# Shaping a minibinder for a bacterial primase-associated domain

The target is a DNA primase/nucleoside triphosphatase C-terminal domain-containing protein from Enterobacterales, possibly just one domain of it.

Target sequence: MIIRHLLNEFADQNKAKKLLQAQRDSNEALSVKCHSDPLYNFCAYLVSLGEELGMKMGTKNIYPRAPRIYLYHAYLSFMEAYGFERPLTLTKFGDSLPKVMQEYKKDYRKFKTKKGYYYNVNLTDDANEWLPAVPEHLNK

Starting binder, 82 residues: STALEKLEKIAIKAKPKFEKHGLNIKELQSLVINVLESNDPKERAKIAAEQVAYIIDHYSDYSDEKMKVLYQIADYLDEIIN

Predicted starting complex, target first:
């Protein structure tokens, strides 16, 4: 009885240790990609939202630039602020973004509203490092 | 122009992808044809890009070949506009 209990407890500890190591290895790989790939760096500023809140995708040809409304505008503003050249086209951004979000284990889906289609993401407060200032009448 | 040739090719390829989902393929084709036949493709492309952006926001299907075609059209129009 005691020996069997110890063996079961040891096996459970080994499972937990392997799971923690796999998670650590995955986080280290994401940290490397975040430094070396601007899209991974950008996606670190995204948080997944609950129901029916989020951002529109947008296109480069929507004026004025609105990085708090349009996901592609946020990406372009990020790239410009950090001096990264050759941002992805909308086609490549739209194709790549779901894959990167999946690696971060961040939910990323599109949903329909009366006002059109939105993605269930927003910018974290850390994005204020590169976002334009919020106009004073909106700052509460 | 390479951007104009790409735009023409994608408009022809797009027809079967859009017929089912409420996007009038004739309207999208007309937008592209107006650019291709224009004496001022840059100015016409600005007009078309606004309409394509509206389509993307209001008529897009999730994560399929139709969205890719709409994004490609938007990107090619952007190349023409610069």
């Amino acid at each position: 009885m005691i020996i069997r209990h110890l063996l079961n407890e040891f096996a459970d500890q080994n499972k937990a240790k392997k799971l923690l190591q796999a998670q650590r290895d995955s986080n280290e790989a994401l940290s490397v990609k975040c430094h070396s790939d601007p899209l991974y760096n950008f996606c670190a500023y995204l948080v997944s939202l609950g129901e029916e809140l989020g951002m529109k995708m947008g296109t480069k040809n929507i004026y004025p630039r609105a990085p708090r409304i349009y996901l592609y505008h946020a990406y372009l503003s990020f790239m410009e602020a950090y001096g990264f050249e050759r941002p992805l086209t909308l086609t490549k951004f739209g194709d790549s973004l779901p894959k990167v979000m999946q690696e971060y284990k961040k939910d990323y889906r599109k949903f329909k509203t009366k006002k059109g289609y939105y993605y269930n993401v927003n910018l974290t407060d850390d994005a204020n490092e590169w976002l334009p200032a919020v106009p004073e009448h909106l700052n509460k | 122009s390479t951007a104009l040739e790409k735009l023409e090719k994608i408009a022809i390829k797009a027809k079967p992808k859009f017929e089912k989902h409420g996007l009038n393929i004739k309207e999208l084709q007309s937008l592209v044809i107006n650019v291709l036949e224009s004496n001022d493709p840059k100015e016409r492309a600005k007009i078309a890009a606004e309409q394509v952006a509206y389509i993307i926001d209001h008529y897009s299907d999730y994560s399929d070949e139709k969205m890719k075609v709409l994004y490609q059209i938007a990107d090619y129009l952007d190349e023409i506009i610069n």

The site on the target includes a loop from K56 to Y63, a helical patch of L90, T91 and G94 with T89 just before it, and strand residues K110, Y117 and Y119. The binder faces it with its third and fourth helices and the loop between them. All structures and binding effects here are predicted by computer, not measured in a laboratory.

Each mutant is made from, and compared with, the best design so far, which we call the template. Residues belong to the binder unless marked as the target's.

## H58N and D78S

H58, in helix 3, grazes target K115, G116 and Y117. D78, in helix 4, forms a salt bridge with target K60. Can you tell me whether H58N with D78S affects binding?

Result: It seems to: predicted binding improves, and this mutant becomes the template. S78 hydrogen bonds to target N61, N58 stays peripheral, and Y71 loses contact with target G94. The salt bridge appears dispensable, though we cannot credit either replacement alone.

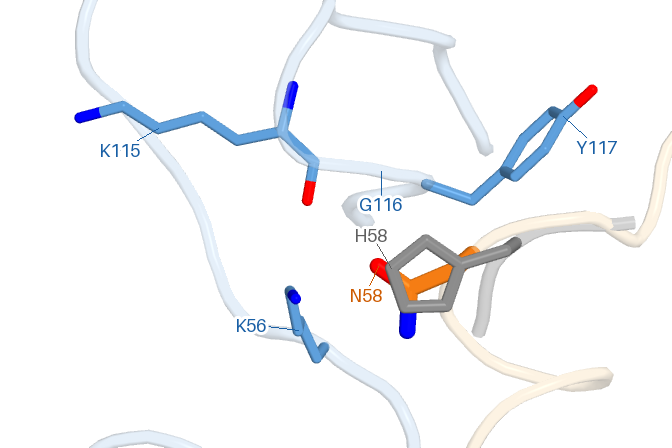
H58N beside target K56, K115, G116 and Y117, with the old side chain gray, the new one orange and target residues blue. The close-ups each come from a single predicted structure, whose polar contacts are dashed; the discussion ignores those that don't recur across predictions.

## H21S

H21 sits in a loop without lasting target contact. If the H21S mutant were made, would it lose grip?

Result: Yes, its predicted grip would loosen greatly, and no reliable bound arrangement emerges. Interface contacts do not explain this; perhaps the histidine supports the binder's own fold.

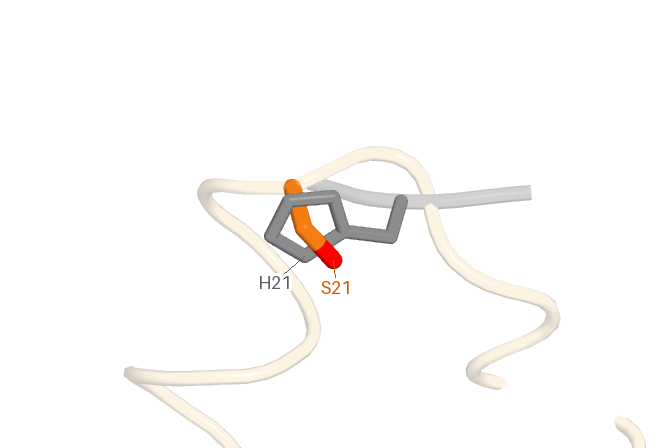
H21S, with no target residue near enough to draw.

## I56Q and D75M

I56, in helix 3, brushes target T59 and L90. D75, in helix 4, rests against target T89 and L90, and hydrogen bonds to target T91's side chain and the backbone of target L90 and T91. Is binding lost with I56Q and D75M?

Result: Yes, predicted binding declines steeply, and the binder cannot be placed with confidence. Methionine cannot reproduce aspartate's hydrogen bonds, a plausible cause, although I56Q may contribute.

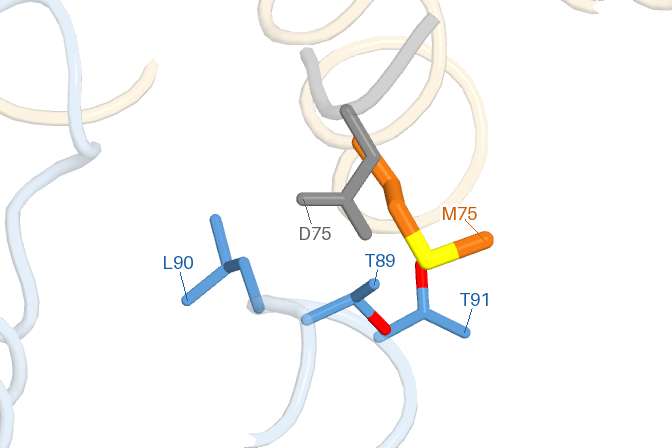
D75M, overlaid on the template's pose, with target T89, L90 and T91.

## D57E and Q72R

D57, in helix 3, lies against target K56, hydrogen bonds to the backbone of target M57 and G58, and pairs backbone to backbone with target Y117. Q72, in helix 4, meets target T91 through packing and a backbone hydrogen bond. Is this binder improved by D57E and Q72R?

Result: It appears not; modelled binding worsens greatly, with no convincing complex. Either longer side chain might disturb a close fit.

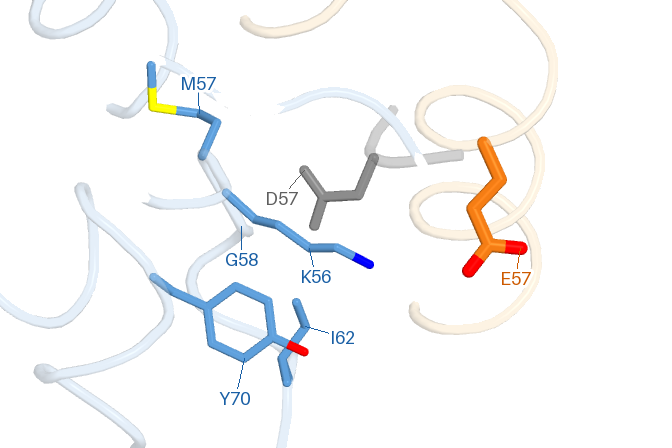
D57E, overlaid on the template's pose, with target K56, M57, G58, I62 and Y70.

## A53L and Y62I

A53, in helix 3, nestles against target T59 and I62, while loop residue Y62 only skims target K110. Do A53L and Y62I affect how the binder binds?

Result: They seem to: predicted binding weakens sharply, and the binder's placement becomes uncertain. Leucine may be too bulky for alanine's space, but losing the tyrosine could also matter.

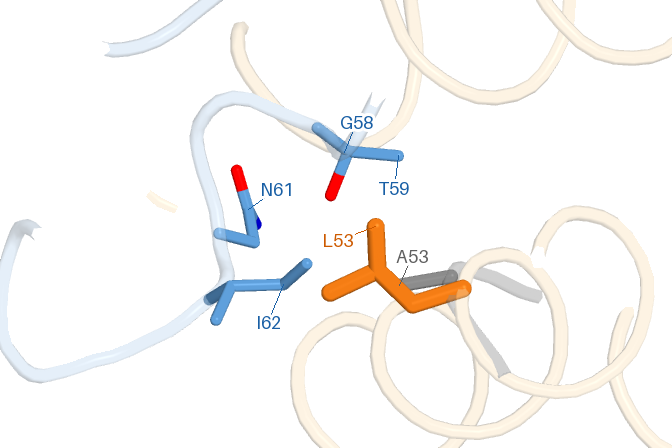
A53L, overlaid on the template's pose, with target G58, T59, N61 and I62.

## K66V

K66 lies in helix 4 and makes no consistent target contact. Would a K66V mutant lose grip?

Result: No, its grip is predicted to tighten, so K66V joins the template. V66 also stays off the target, but Y71 regains contact with target G94. The benefit is probably indirect, perhaps through how helix 4 settles.

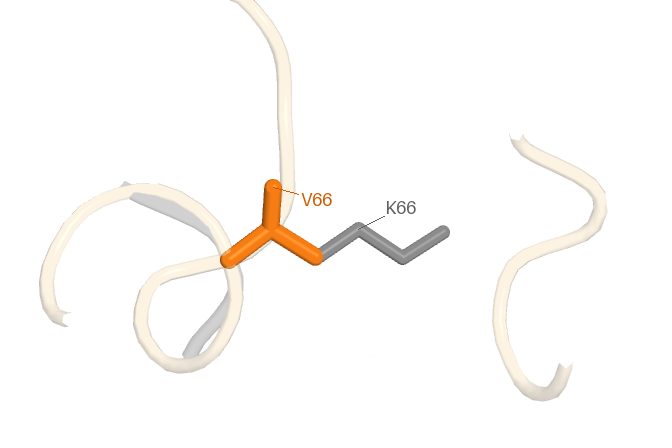
K66V, with no target residue close enough to show.

## D57E

D57 still touches target K56 and hydrogen bonds to the backbone of target M57, G58 and Y117. Is binding lost with D57E alone?

Result: Yes, computed binding falls a long way. E57 gains a salt bridge with target K56 and keeps the pairing with target Y117, but loses the bonds to target M57 and G58. One extra methylene probably carries the carboxylate out of position, and the salt bridge does not appear to compensate.

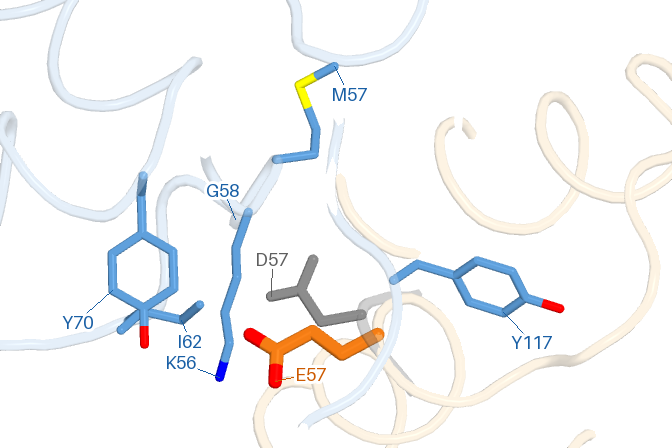
D57E among target K56, M57, G58, I62, Y70 and Y117.

## Y71L

Y71, in helix 4, lies across target M57, L90, T91 and G94, with a hydrogen bond to target Y119 and a backbone hydrogen bond to target T91. Is this binder improved by Y71L?

Result: It appears not; predicted binding is much worse, with no dependable docking. Leucine is hydrophobic, but probably lacks the reach and flat face to cover this patch.

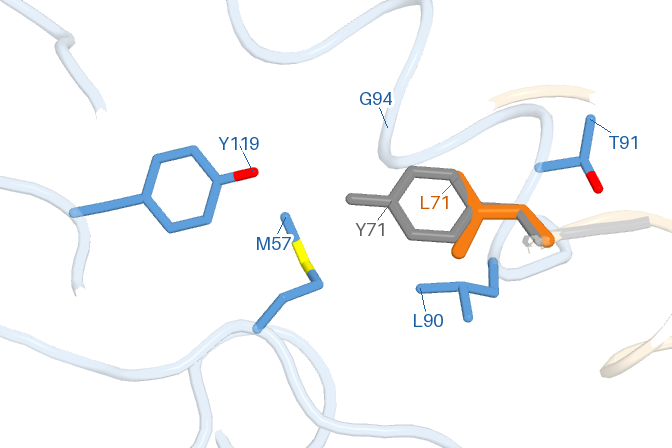
Y71L, overlaid on the template's pose, with target M57, L90, T91, G94 and Y119.

## Y59F and Y71A

Loop residue Y59 lightly touches target Y117, while Y71 covers the patch around target L90. Can you tell me whether Y59F with Y71A affects binding?

Result: It seems to: modelled binding weakens drastically, leaving no trustworthy arrangement. Removing the ring at 71 is the likelier cause, given Y71L, although Y59F is never tested alone.

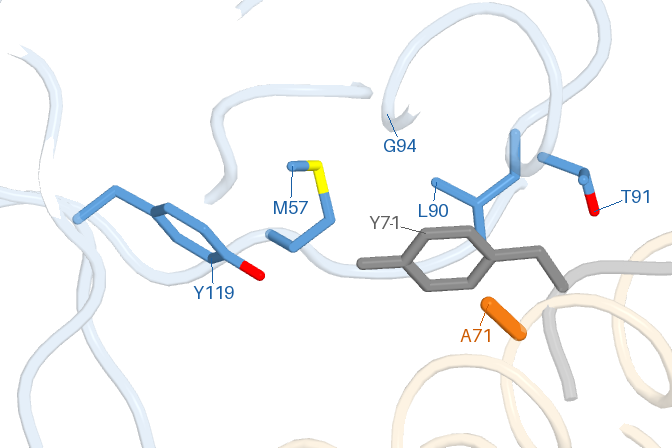
Y71A with target M57, L90, T91, G94 and Y119.

## D57N

D57 holds the backbone of target M57, G58 and Y117. Asparagine has nearly the same size but no charge. If the D57N mutant were made, would it lose grip?

Result: Yes, its predicted grip would loosen greatly. N57 trades those bonds for a backbone hydrogen bond to target K56 and contact with target Y70. Elsewhere, Y62 and M67 engage target Y117 and D64 pairs with target K110, while K68 and Y71 leave target T91. Together with D57E, this suggests that the site needs both aspartate's length and its charge.

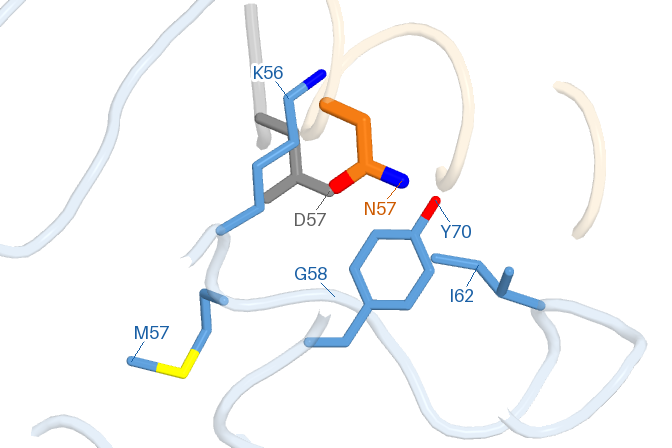
D57N with target K56, M57, G58, I62 and Y70.

## Q72L and D75E

Q72 leans on target T91, and D75, one helical turn along, hydrogen bonds to target L90 and T91. Is binding lost with Q72L and D75E?

Result: Yes, predicted binding declines severely, and no clear binding mode remains. Glutamate may overreach aspartate's partners, but this pair cannot separate that from leucine's effect.

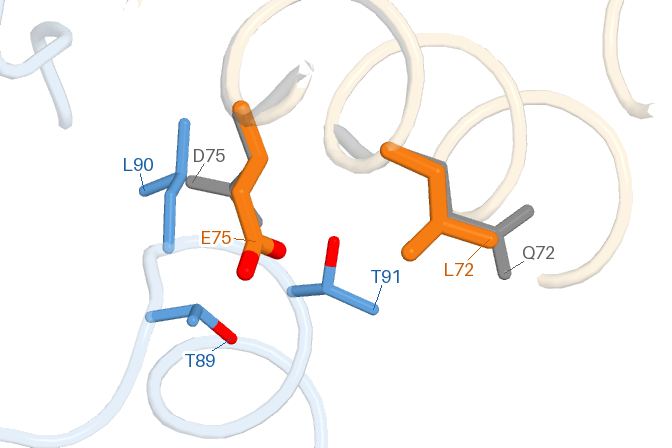
D75E and Q72L, overlaid on the template's pose, with target T89, L90 and T91.

## I56A and K68Y

I56 has only glancing contact with target T59 and L90, while K68, in helix 4, rests on target T91. Is this binder improved by I56A and K68Y?

Result: It appears not; computed binding is far poorer, and the complex is uncertain. Alanine might leave a gap in the binder's packing, or tyrosine might crowd the target's helix.

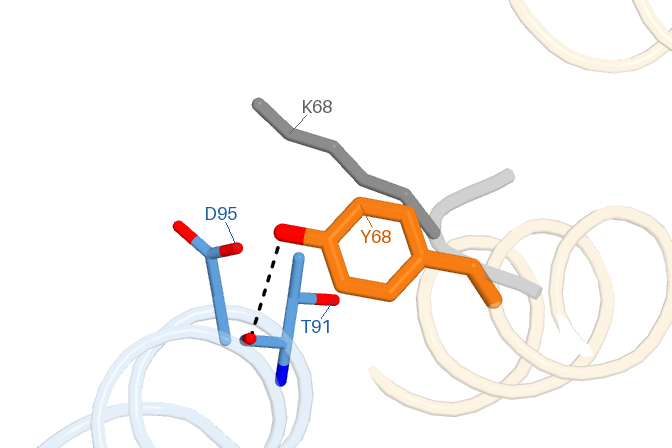
K68Y with target T91 and D95.

## D61M and Y62Q

In the loop between helices 3 and 4, D61 grazes target K110 and Y117, and Y62 grazes target K110. Do D61M and Y62Q affect binding?

Result: They seem to: predicted binding weakens greatly, with no reliable placement. Such faint contacts hardly explain it; the replacements may reshape the loop that positions both helices.

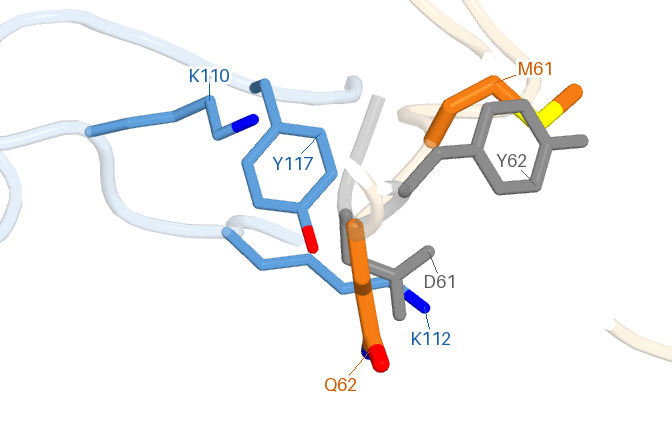
D61M and Y62Q with target K110, K112 and Y117.

## G22S and N24P

G22, in a loop, and N24, in helix 2, have no persistent target contacts. Would a mutant carrying G22S and N24P lose grip?

Result: No, its modelled grip would tighten, and both replacements enter the template. Neither new residue engages the target, but I81 takes over from A49 against target N61, and Y71 loses its contacts with target M57 and Y119. Removing glycine and adding proline both restrict a backbone, so the pair may steady the turn into helix 2.

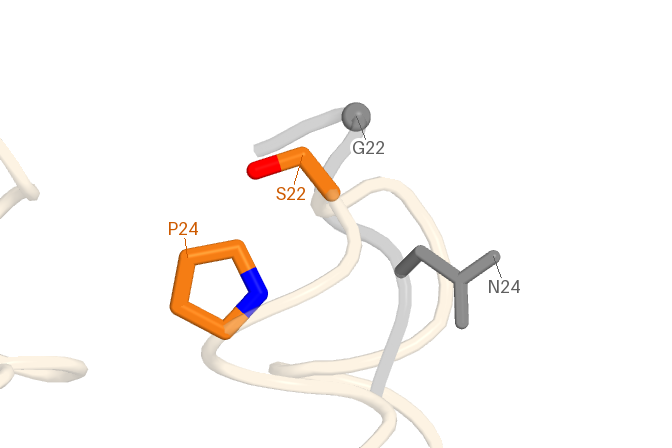
G22S and N24P, with the old binder laid onto the new pose and no target residue near enough to draw.

## N58V and D61L

N58 skims target K56, K115, G116 and Y117, and D61 now sits against target Y117. Is binding lost with N58V and D61L?

Result: Yes, predicted binding drops sharply, without a credible complex. Asparagine and aspartate often suit helix ends and turns, so hydrophobic replacements may distort this corner. Either could be responsible.

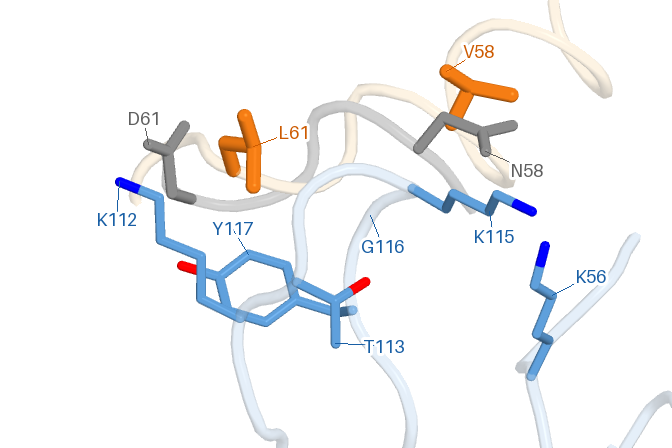
N58V and D61L with target K56, K112, T113, K115, G116 and Y117.

## D75E

D75 now hydrogen bonds to the side chains of target T89 and T91 and the backbone of target L90 and T91. Is this binder improved by D75E alone?

Result: It appears not; predicted binding worsens greatly, and the binder finds no definite position. The charge is unchanged, so geometry is the likely reason. Aspartate seems to cap the start of the target's helix, where exposed backbone NH groups need a precisely placed acceptor.

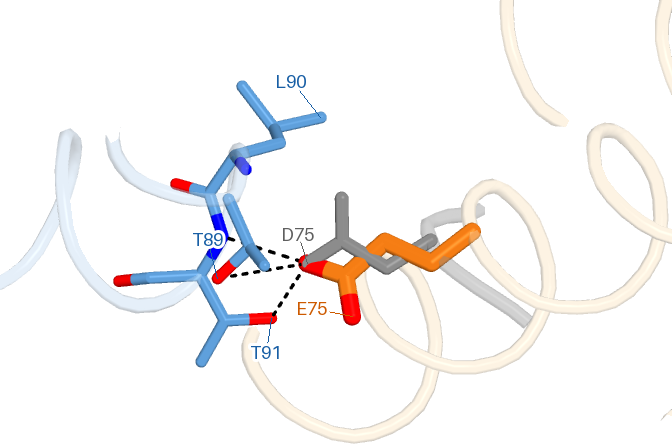
D75E with target T89, L90 and T91.

## Q72S

Q72 touches target T91 and makes a backbone hydrogen bond to it. Can you tell me whether Q72S affects binding?

Result: It doesn't appear to: predicted binding is about the same, and the template keeps Q72. S72 loses the packing but retains the backbone bond, suggesting that glutamine's side chain adds little.

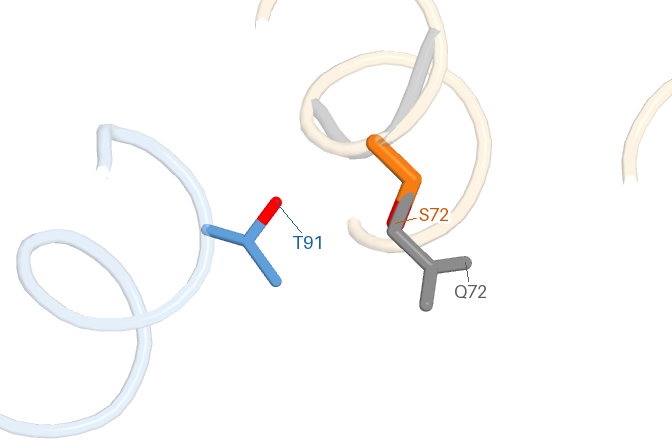
Q72S beside target T91.

## The final design

The best design is the G22S and N24P mutant, which also carries H58N, K66V and D78S. It is predicted to bind far better than the start, with a confidently modelled interface.

Final sequence: STALEKLEKIAIKAKPKFEKHSLPIKELQSLVINVLESNDPKERAKIAAEQVAYIIDNYSDYSDEVMKVLYQIADYLSEIIN

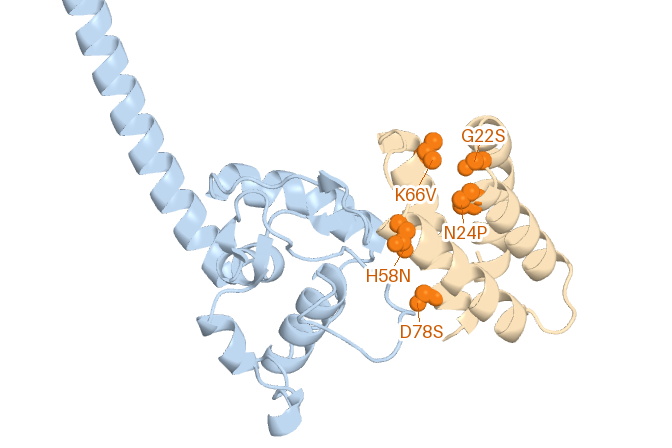
The final complex, with the target pale blue, the binder pale orange and side chains that differ from the start as orange spheres.

## What does this target want from a binder?

The predictions favor three anchors: aspartate at 57 for the loop backbone around target G58, tyrosine at 71 across target L90, T91 and G94, and aspartate at 75 for target T89 through T91. They disfavor glutamate at either aspartate position, asparagine at 57 and leucine at 71, conservative as those replacements look.

Around the anchors, the favored design has a small A53 against target T59 and I62, D61 against target Y117, K68 against target T91, and S78 and I81 at target N61. Evidence for these side chains is weaker, since none is changed alone. Position 72 accepts glutamine or serine.

The predictions also favor keeping H21 and caution against hydrophobic replacements around the loop between helices 3 and 4, though those appear only in pairs. Every predicted gain leaves the anchor residues in place and changes the rim of the interface or the scaffold behind it.